Mutating a nanobody against a LytTR family transcriptional regulator

The starting design is a nanobody that lays its CDR3 loop alongside a strand of its target, a bacterial LytTR family transcriptional regulator. All structures and binding effects described here are computed estimates, and it would take experiments to confirm them.

Target sequence: MKMIAIEDVVYFQAEDKYTKVVTGDGEALIRKSIKDLFEELDADAFWQIHRGTIVNLRAIARVDRDWRDQPVITLKGRDEKLTVSRTFAHRFKAM

Starting nanobody: QVQLVESGGGLVQAGGSLRLSCAASGFTVSTKNMGWYRQAPGKQRELVAAISSGGSTNVGDSVKGRFTISRGNAKNTVYLQMNSLSVEDTAVYYCARLLGKGLGDQYITFQGYWGQGTQVTVSS

The two are predicted to dock like this:
Amino acid sequence: MKMIAIEDVVYFQAEDKYTKVVTGDGEALIRKSIKDLFEELDADAFWQIHRGTIVNLRAIARVDRDWRDQPVITLKGRDEKLTVSRTFAHRFKAM
Amino acid sequence: QVQLVESGGGLVQAGGSLRLSCAASGFTVSTKNMGWYRQAPGKQRELVAAISSGGSTNVGDSVKGRFTISRGNAKNTVYLQMNSLSVEDTAVYYCARLLGKGLGDQYITFQGYWGQGTQVTVSS
């Protein structure tokens, strides 16, 4: 049996019938939906940014705007960027 | 406020048994995945048993056949029955709420929901 501490999670991302859990050390797959995850997570520490994506706020290095004025998240120590869909962008207005 | 309070640890001779209890408040244990972890001095934390919200259980290879996880839903409590104890089982035992089970028996813990732990010491 292998454990992942929630504090080590960078983001969750839906993949077909599973949710991918991304950490600094790698990835895992779990059978819990993004909706069910968000209901159990600390909303002050984890925000939903897409229907299928939840990000750890402590993993965010900065938030920029793209040419469409949509938030784009740069993650600490990672190359991929996360975009915030229009539905979820309201929490990033002051950022 | 979620709290987990472990009890039932102590000193036991090798070959003996102990039953640990984890009293939960702030949530209902039967609706969550729950587990027991241990940490011995100088070693990494080891998940030794898990029970799903549906009642399915899993135990680690090092304790298979010796440890059993269960829950008493009326008391909102999770139990760890430990039989045939050996010196290698000496550790602090922690109860934890688990976020989910993954492929290949991976578990995500809520690290902020660790209890204070209960010491188990097995003498030879």

Residues are numbered sequentially along each chain, with no antibody numbering scheme. In CDR3, D105, Y107 and T109 form backbone hydrogen bonds with target K2, I4 and I6, much as neighboring strands do in a sheet. Binder L99, L103 and I108 rest on largely hydrophobic surfaces, and binder R97 forms a salt bridge with target E40. Framework residues Y37, R45 and W114 meet target M3, while binder L47 and N58 meet target M1. Each round mutates the parent sequence, meaning the best design so far, and is compared with it.

Round 1 tests I108V, shortening a CDR3 side chain that lies against target I4, I6, V21 and I30. Predicted affinity is essentially unchanged, and the parent sequence stays. Valine loses I30 but keeps the rest, and binder K101 gains a backbone hydrogen bond with target R31. The patch appears to accept a smaller hydrophobic residue.

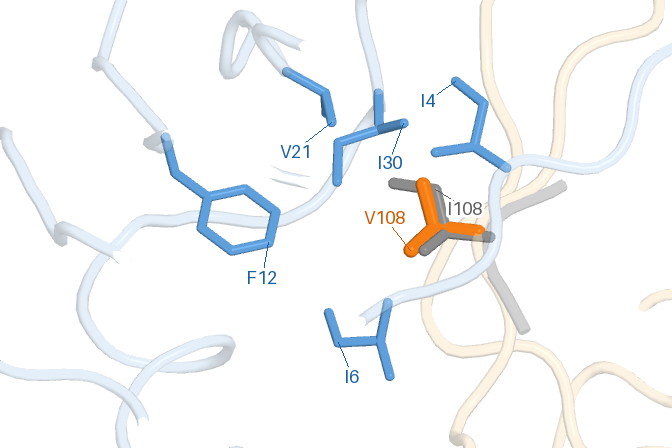
I108V near target I4, I6, F12, V21 and I30, with the old side chain gray, the new one orange and target residues blue. Only one of the repeated predictions is pictured each time, with dashes for its possible hydrogen bonds; the description keeps to bonds found in a majority of the models.

Round 2 introduces Y107M in CDR3, where tyrosine rests on target M1 and pairs its backbone with target K2 and I4. The result is a predicted loss. No reliable pose emerges, but a flexible methionine may cover M1 less well than a broad ring does.

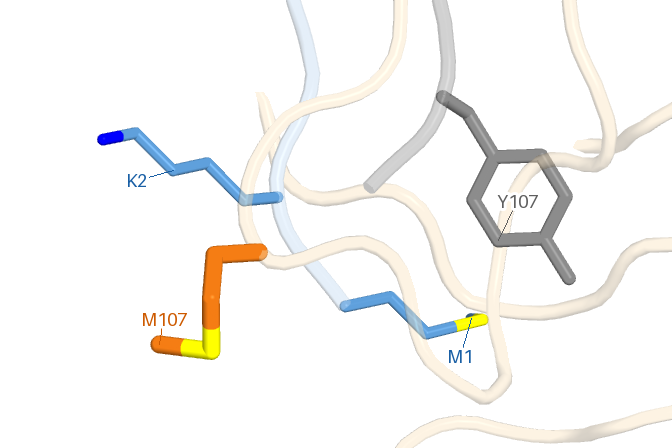
Y107M laid onto the parent's pose, beside target M1 and K2.

In round 3, Q111Y replaces a CDR3 glutamine that only grazes target I6 and E7. Predicted affinity falls, so glutamine stays. The variant's placement is uncertain, and such light original contacts do not explain the loss.

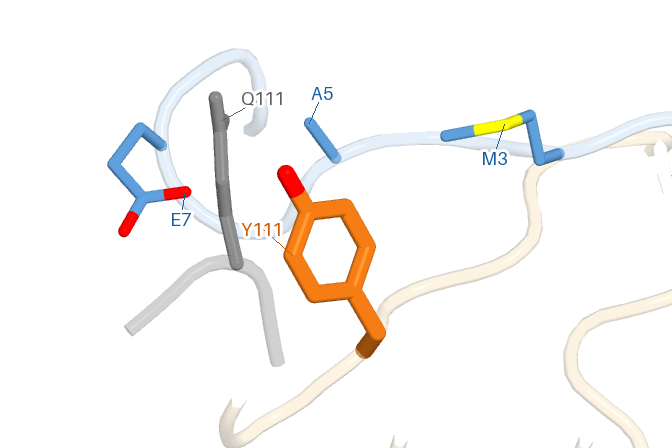
Q111Y overlaid on the parent's pose, with target M3, A5 and E7.

Round 4 tries Y107W, enlarging the ring that lies on target M1. The change is computed to be neutral and is not carried forward. Tryptophan keeps both the M1 contact and the backbone bonds to target K2 and I4, suggesting that it can do tyrosine's job.

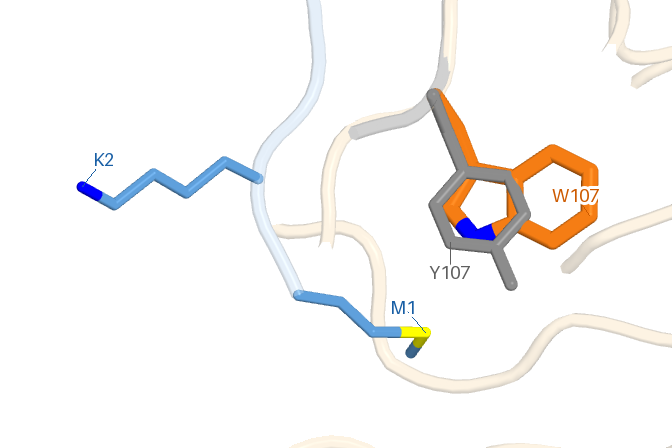
Y107W next to target M1 and K2.

Round 5 makes R97Q, removing the CDR3 charge that pairs with target E40. Predicted affinity holds about level, and the parent sequence keeps arginine. Glutamine hardly reaches E40, while binder R45 gains a salt bridge with target E7. Either the new pair compensates or the original one contributes little.

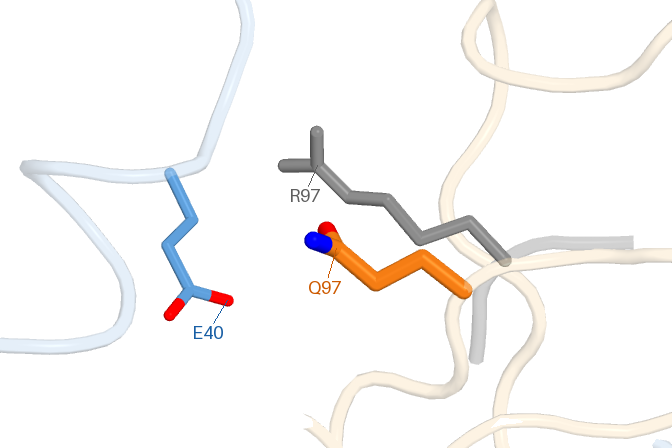
R97Q shown with target E40.

In round 6, I108R puts a positive charge where isoleucine meets target I4, I6, V21 and I30. A large predicted loss follows. The complex cannot be modelled with confidence, but a long, charged side chain probably fits poorly here, since it would give up water for nonpolar neighbors.

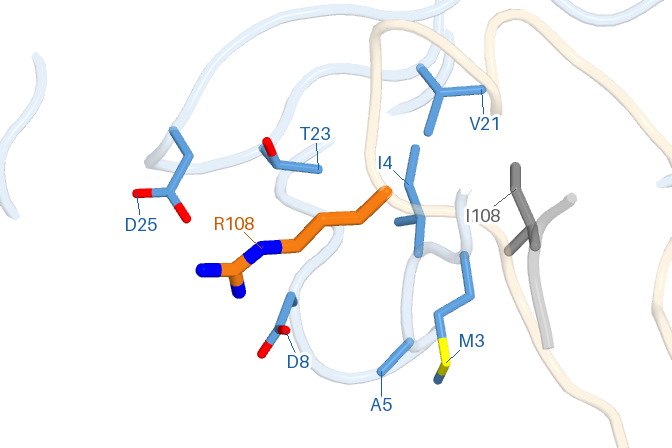
I108R laid onto the parent's pose, among target M3, I4, A5, D8, V21, T23 and D25.

Round 7 tests L99K. This CDR3 leucine touches target F12, K32, L37 and E40, and its backbone forms a hydrogen bond with K32. The mutation is predicted to diminish binding sharply, and it leaves no dependable pose. Although lysine could in principle pair with E40, the hydrophobic contact of leucine seems to matter more.

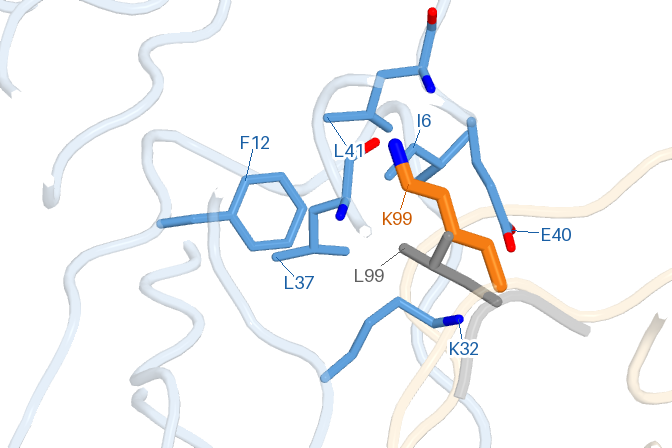
L99K overlaid on the parent's pose, with target I6, F12, K32, L37, E40 and L41.

Round 8 combines T109P/Q111S in CDR3. The threonine pairs its backbone with target I4 and I6, and the glutamine brushes target I6 and E7. Together the mutations are computed to be unfavorable, with an uncertain structure. Proline lacks the amide hydrogen used in strand pairing, which makes it a plausible cause, but its effect cannot be separated from that of serine.

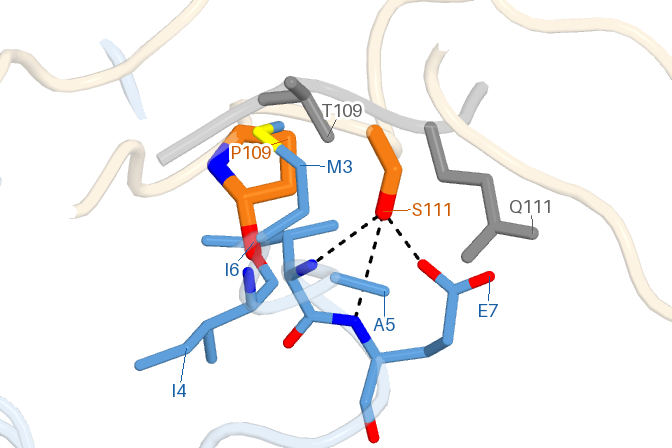
T109P/Q111S along target M3, I4, A5, I6 and E7.

Round 9 brings an aromatic ring, through I108F, to isoleucine's place against target I4, I6, V21 and I30. There is no clear predicted gain or loss, so isoleucine remains. Phenylalanine trades target I6 for A28 and retains the other contacts. The patch seems to tolerate several hydrophobic shapes.

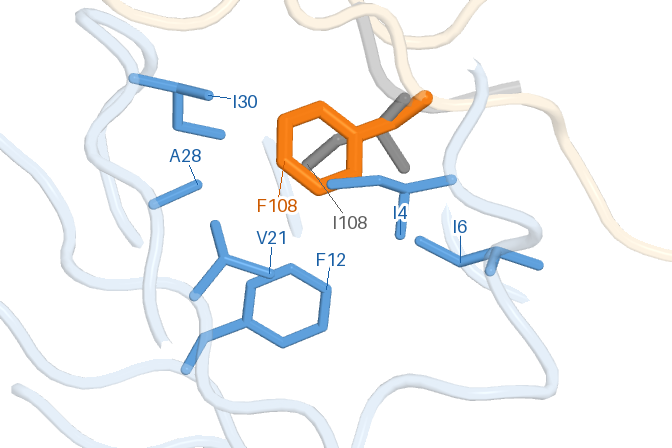
I108F among target I4, I6, F12, V21, A28 and I30.

In round 10, Y107H swaps the tyrosine on target M1 for a smaller, more polar ring. Predicted affinity falls. Histidine cannot be placed reliably, though it may offer too little surface to the methionine.

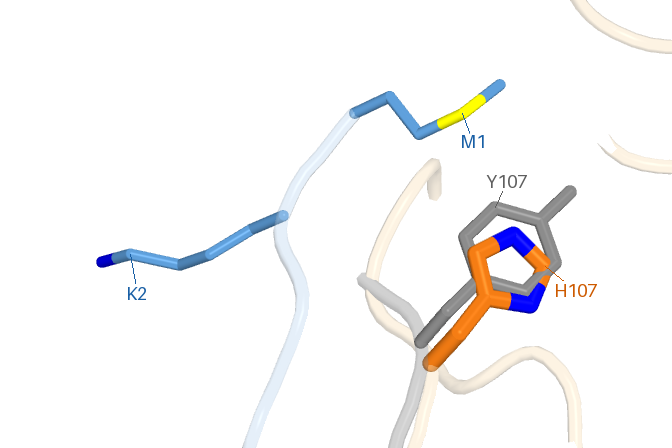
Y107H beside target M1 and K2.

Round 11 tries I108D, exchanging the isoleucine on the target's I4, I6, V21 and I30 patch for a short acid. This is computed to be unfavorable, and no trustworthy pose results. With valine and phenylalanine tolerated and both charges disfavored, the likely requirement is a nonpolar side chain.

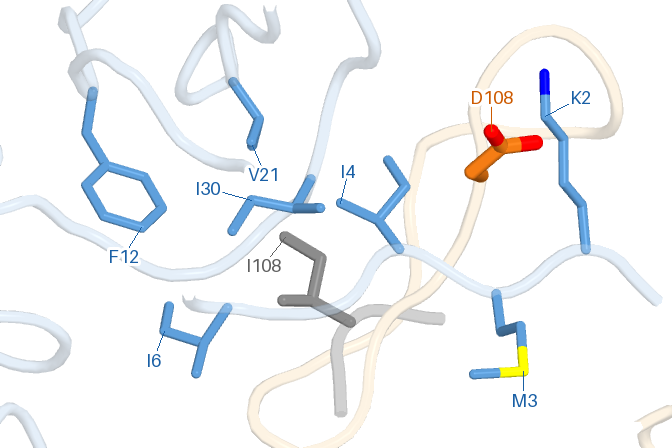
I108D laid onto the parent's pose, with target K2, M3, I4, I6, F12, V21 and I30.

Round 12 makes Y107Q at the residue that covers target M1 and pairs with target K2 and I4. The outcome is a predicted loss, leaving the starting design as the parent sequence. The new contacts are uncertain. Glutamine could make the same backbone bonds, so the loss probably traces to the missing tyrosine side chain.

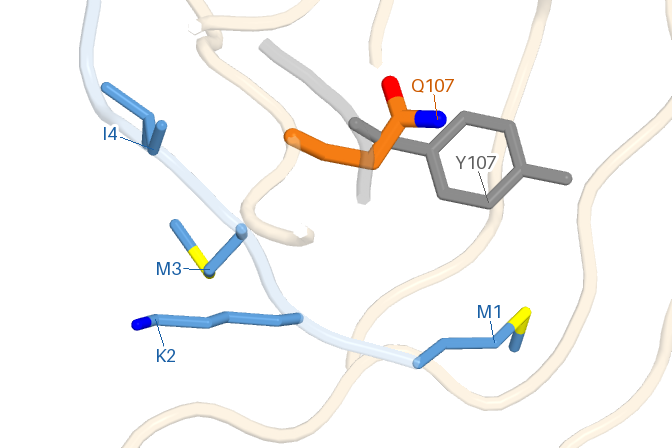
Y107Q overlaid on the parent's pose, near target M1, K2, M3 and I4.

In round 13, G102S adds a small side chain to a CDR3 glycine that lightly touches target L29 and I30. Predicted affinity rises, and this variant becomes the parent sequence. Serine itself only skims target A28, L29 and I30, but binder Q106 now lies against target I4. Because serine is less flexible than glycine, it may help indirectly by settling the loop.

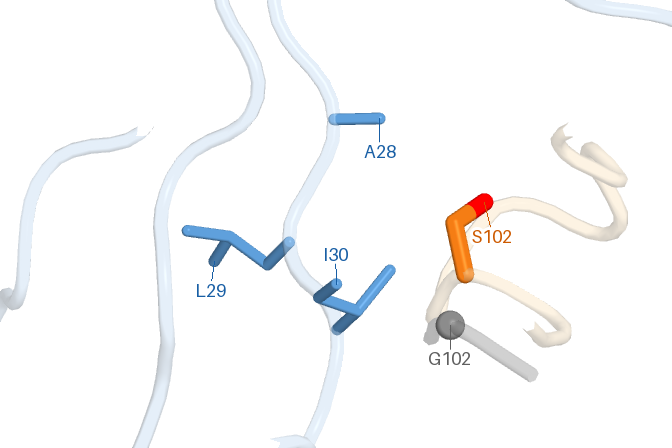
G102S near target A28, L29 and I30.

Round 14 applies Y107F to the new parent sequence, removing the hydroxyl from the ring on target M1. The predicted loss is large, and the pose is unresolved. A ring alone is evidently not enough. Tyrosine and tryptophan both combine a large aromatic surface with a hydrogen bond donor, which may matter, but the parent's modelled contacts show no role for the hydroxyl.

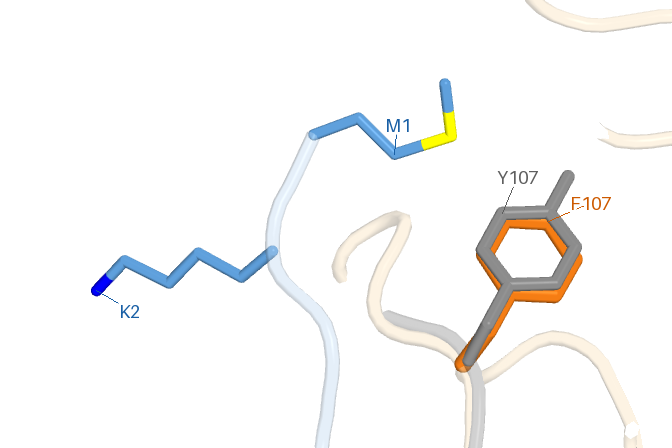
Y107F shown with target M1 and K2.

Round 15 moves to CDR2 with N58R, where asparagine sits against target M1. The mutation is predicted to boost binding and joins G102S in the parent sequence. Arginine makes only glancing contact with M1 and gains no salt bridge, so the contacts leave this result unexplained.

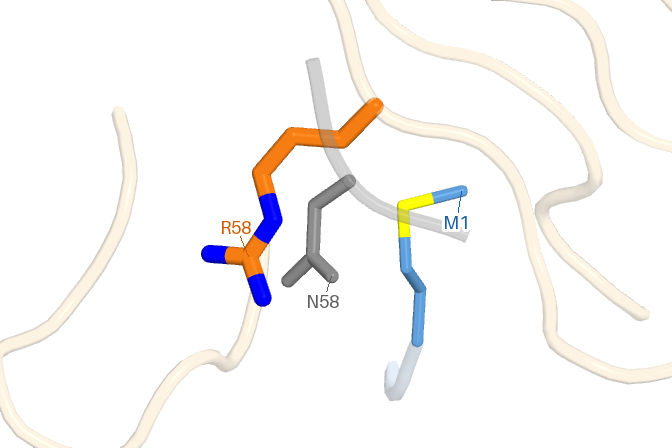
N58R beside target M1.

Round 16 pairs G100V/T109V in CDR3. The glycine has no steady target contact, while the threonine in this parent touches target M3 and pairs with target I4 and I6. The combination yields a predicted gain, and both mutations are carried forward. V100 now rests on target I30 and K32, and V109 keeps threonine's contacts. Nearby, binder L103 gains target R31, binder L99 no longer lies against target F12 and K32, and binder I108 loses target I4. Added hydrophobic contact and valine's preference for extended backbones could both help, but neither mutation can be credited alone.

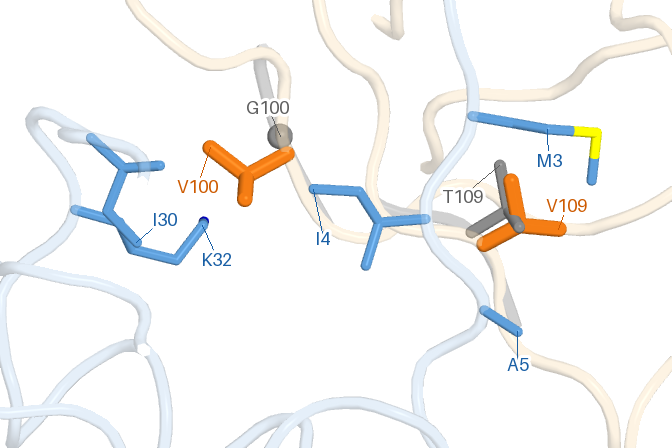
G100V/T109V with target M3, I4, A5, I30 and K32.

Round 17 tests L99Q on a leucine that now contacts target L37 and E40. Predicted affinity falls steeply, so leucine is retained. No convincing pose is available, but glutamine and lysine both faring poorly suggests that this site needs hydrophobic character and that merely avoiding a charge is insufficient.

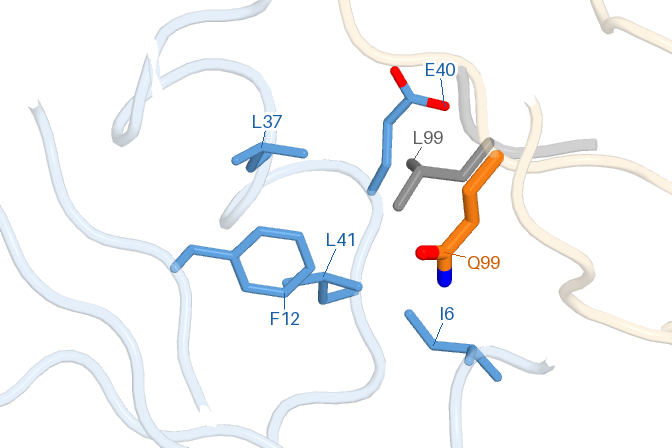
L99Q laid onto the parent's pose, among target I6, F12, L37, E40 and L41.

In round 18, R58G/V109T removes the arginine that grazes target M1 and restores threonine where valine touches target M3 and pairs with I4 and I6. The pair is computed to be strongly unfavorable and is set aside. G58 still grazes M1, and T109 keeps the backbone bonds but loses M3. Elsewhere, binder D105 gains a hydrogen bond to the target M1 backbone, and binder I108 and W114 pick up target I4 and M3, respectively. New contacts therefore need not mean better predicted binding. A looser CDR2 or poorer packing at position 109 could be responsible, and this round cannot distinguish them.

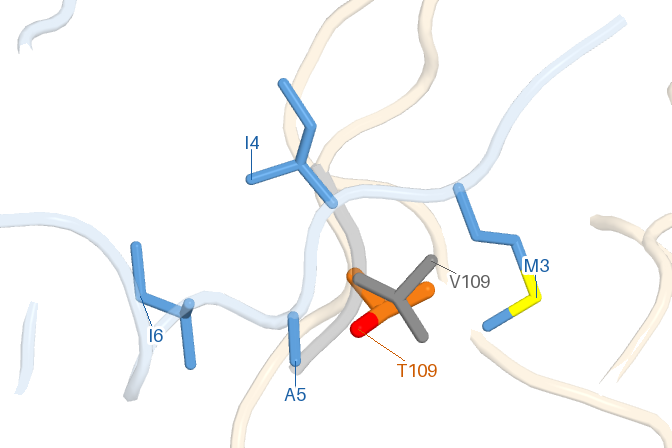
V109T alongside target M3, I4, A5 and I6.

Round 19 makes S102I, replacing the serine that skims target A28, L29 and I30. It brings a large predicted loss, and serine stays. The variant has no well-defined pose. Since serine is favored over glycine and strongly over isoleucine, this part of the loop may suit a small side chain while lacking the room or geometry for a bulky, branched one.

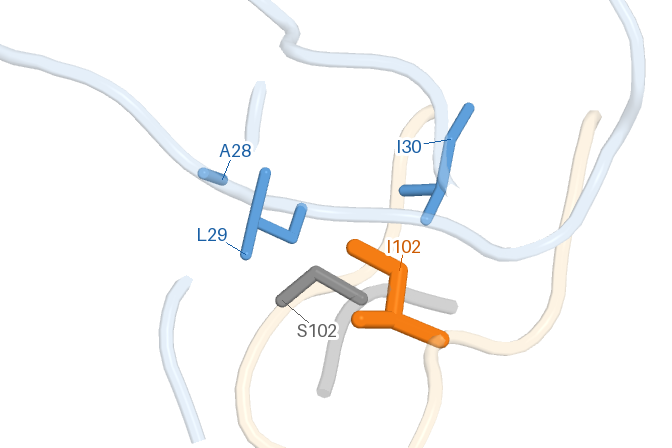
S102I near target A28, L29 and I30.

The best design overall is the one from round 16, which carries N58R/G100V/G102S/T109V. It shows a large predicted gain over the starting design, and its interface is modelled with confidence.

Final nanobody: QVQLVESGGGLVQAGGSLRLSCAASGFTVSTKNMGWYRQAPGKQRELVAAISSGGSTRVGDSVKGRFTISRGNAKNTVYLQMNSLSVEDTAVYYCARLLVKSLGDQYIVFQGYWGQGTQVTVSS

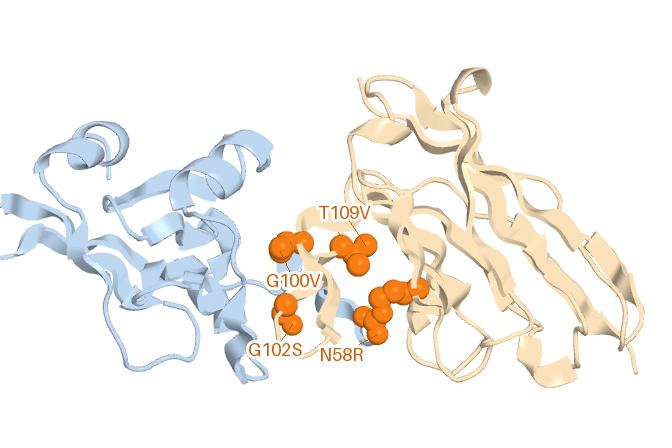
The whole final complex, with the target pale blue, the binder pale orange and side chains that differ from the start as orange spheres.

Against this target, the predictions favor a CDR3 that pairs its backbone with target K2, I4 and I6 through binder positions 105, 107 and 109, and with target L29 through binder L103, while the framework covers target M1 and M3. Among the binder's side chains, they favor leucine at 99 against target L37 and E40, tyrosine or tryptophan at 107 against target M1, and isoleucine, valine or phenylalanine at 108 on the patch around target V21. They also prefer a small serine at 102, arginine at 58, and valines at 100 and 109 taken together. The salt bridge from binder R97 appears dispensable.

The same predictions argue against charge at binder position 108, polar or charged residues at 99, branched bulk at 102 and tyrosine at 111. Position 107 is especially selective, with methionine, histidine, glutamine and even phenylalanine disfavored. Proline in the pairing strand is also best avoided, although it is tested only alongside another mutation.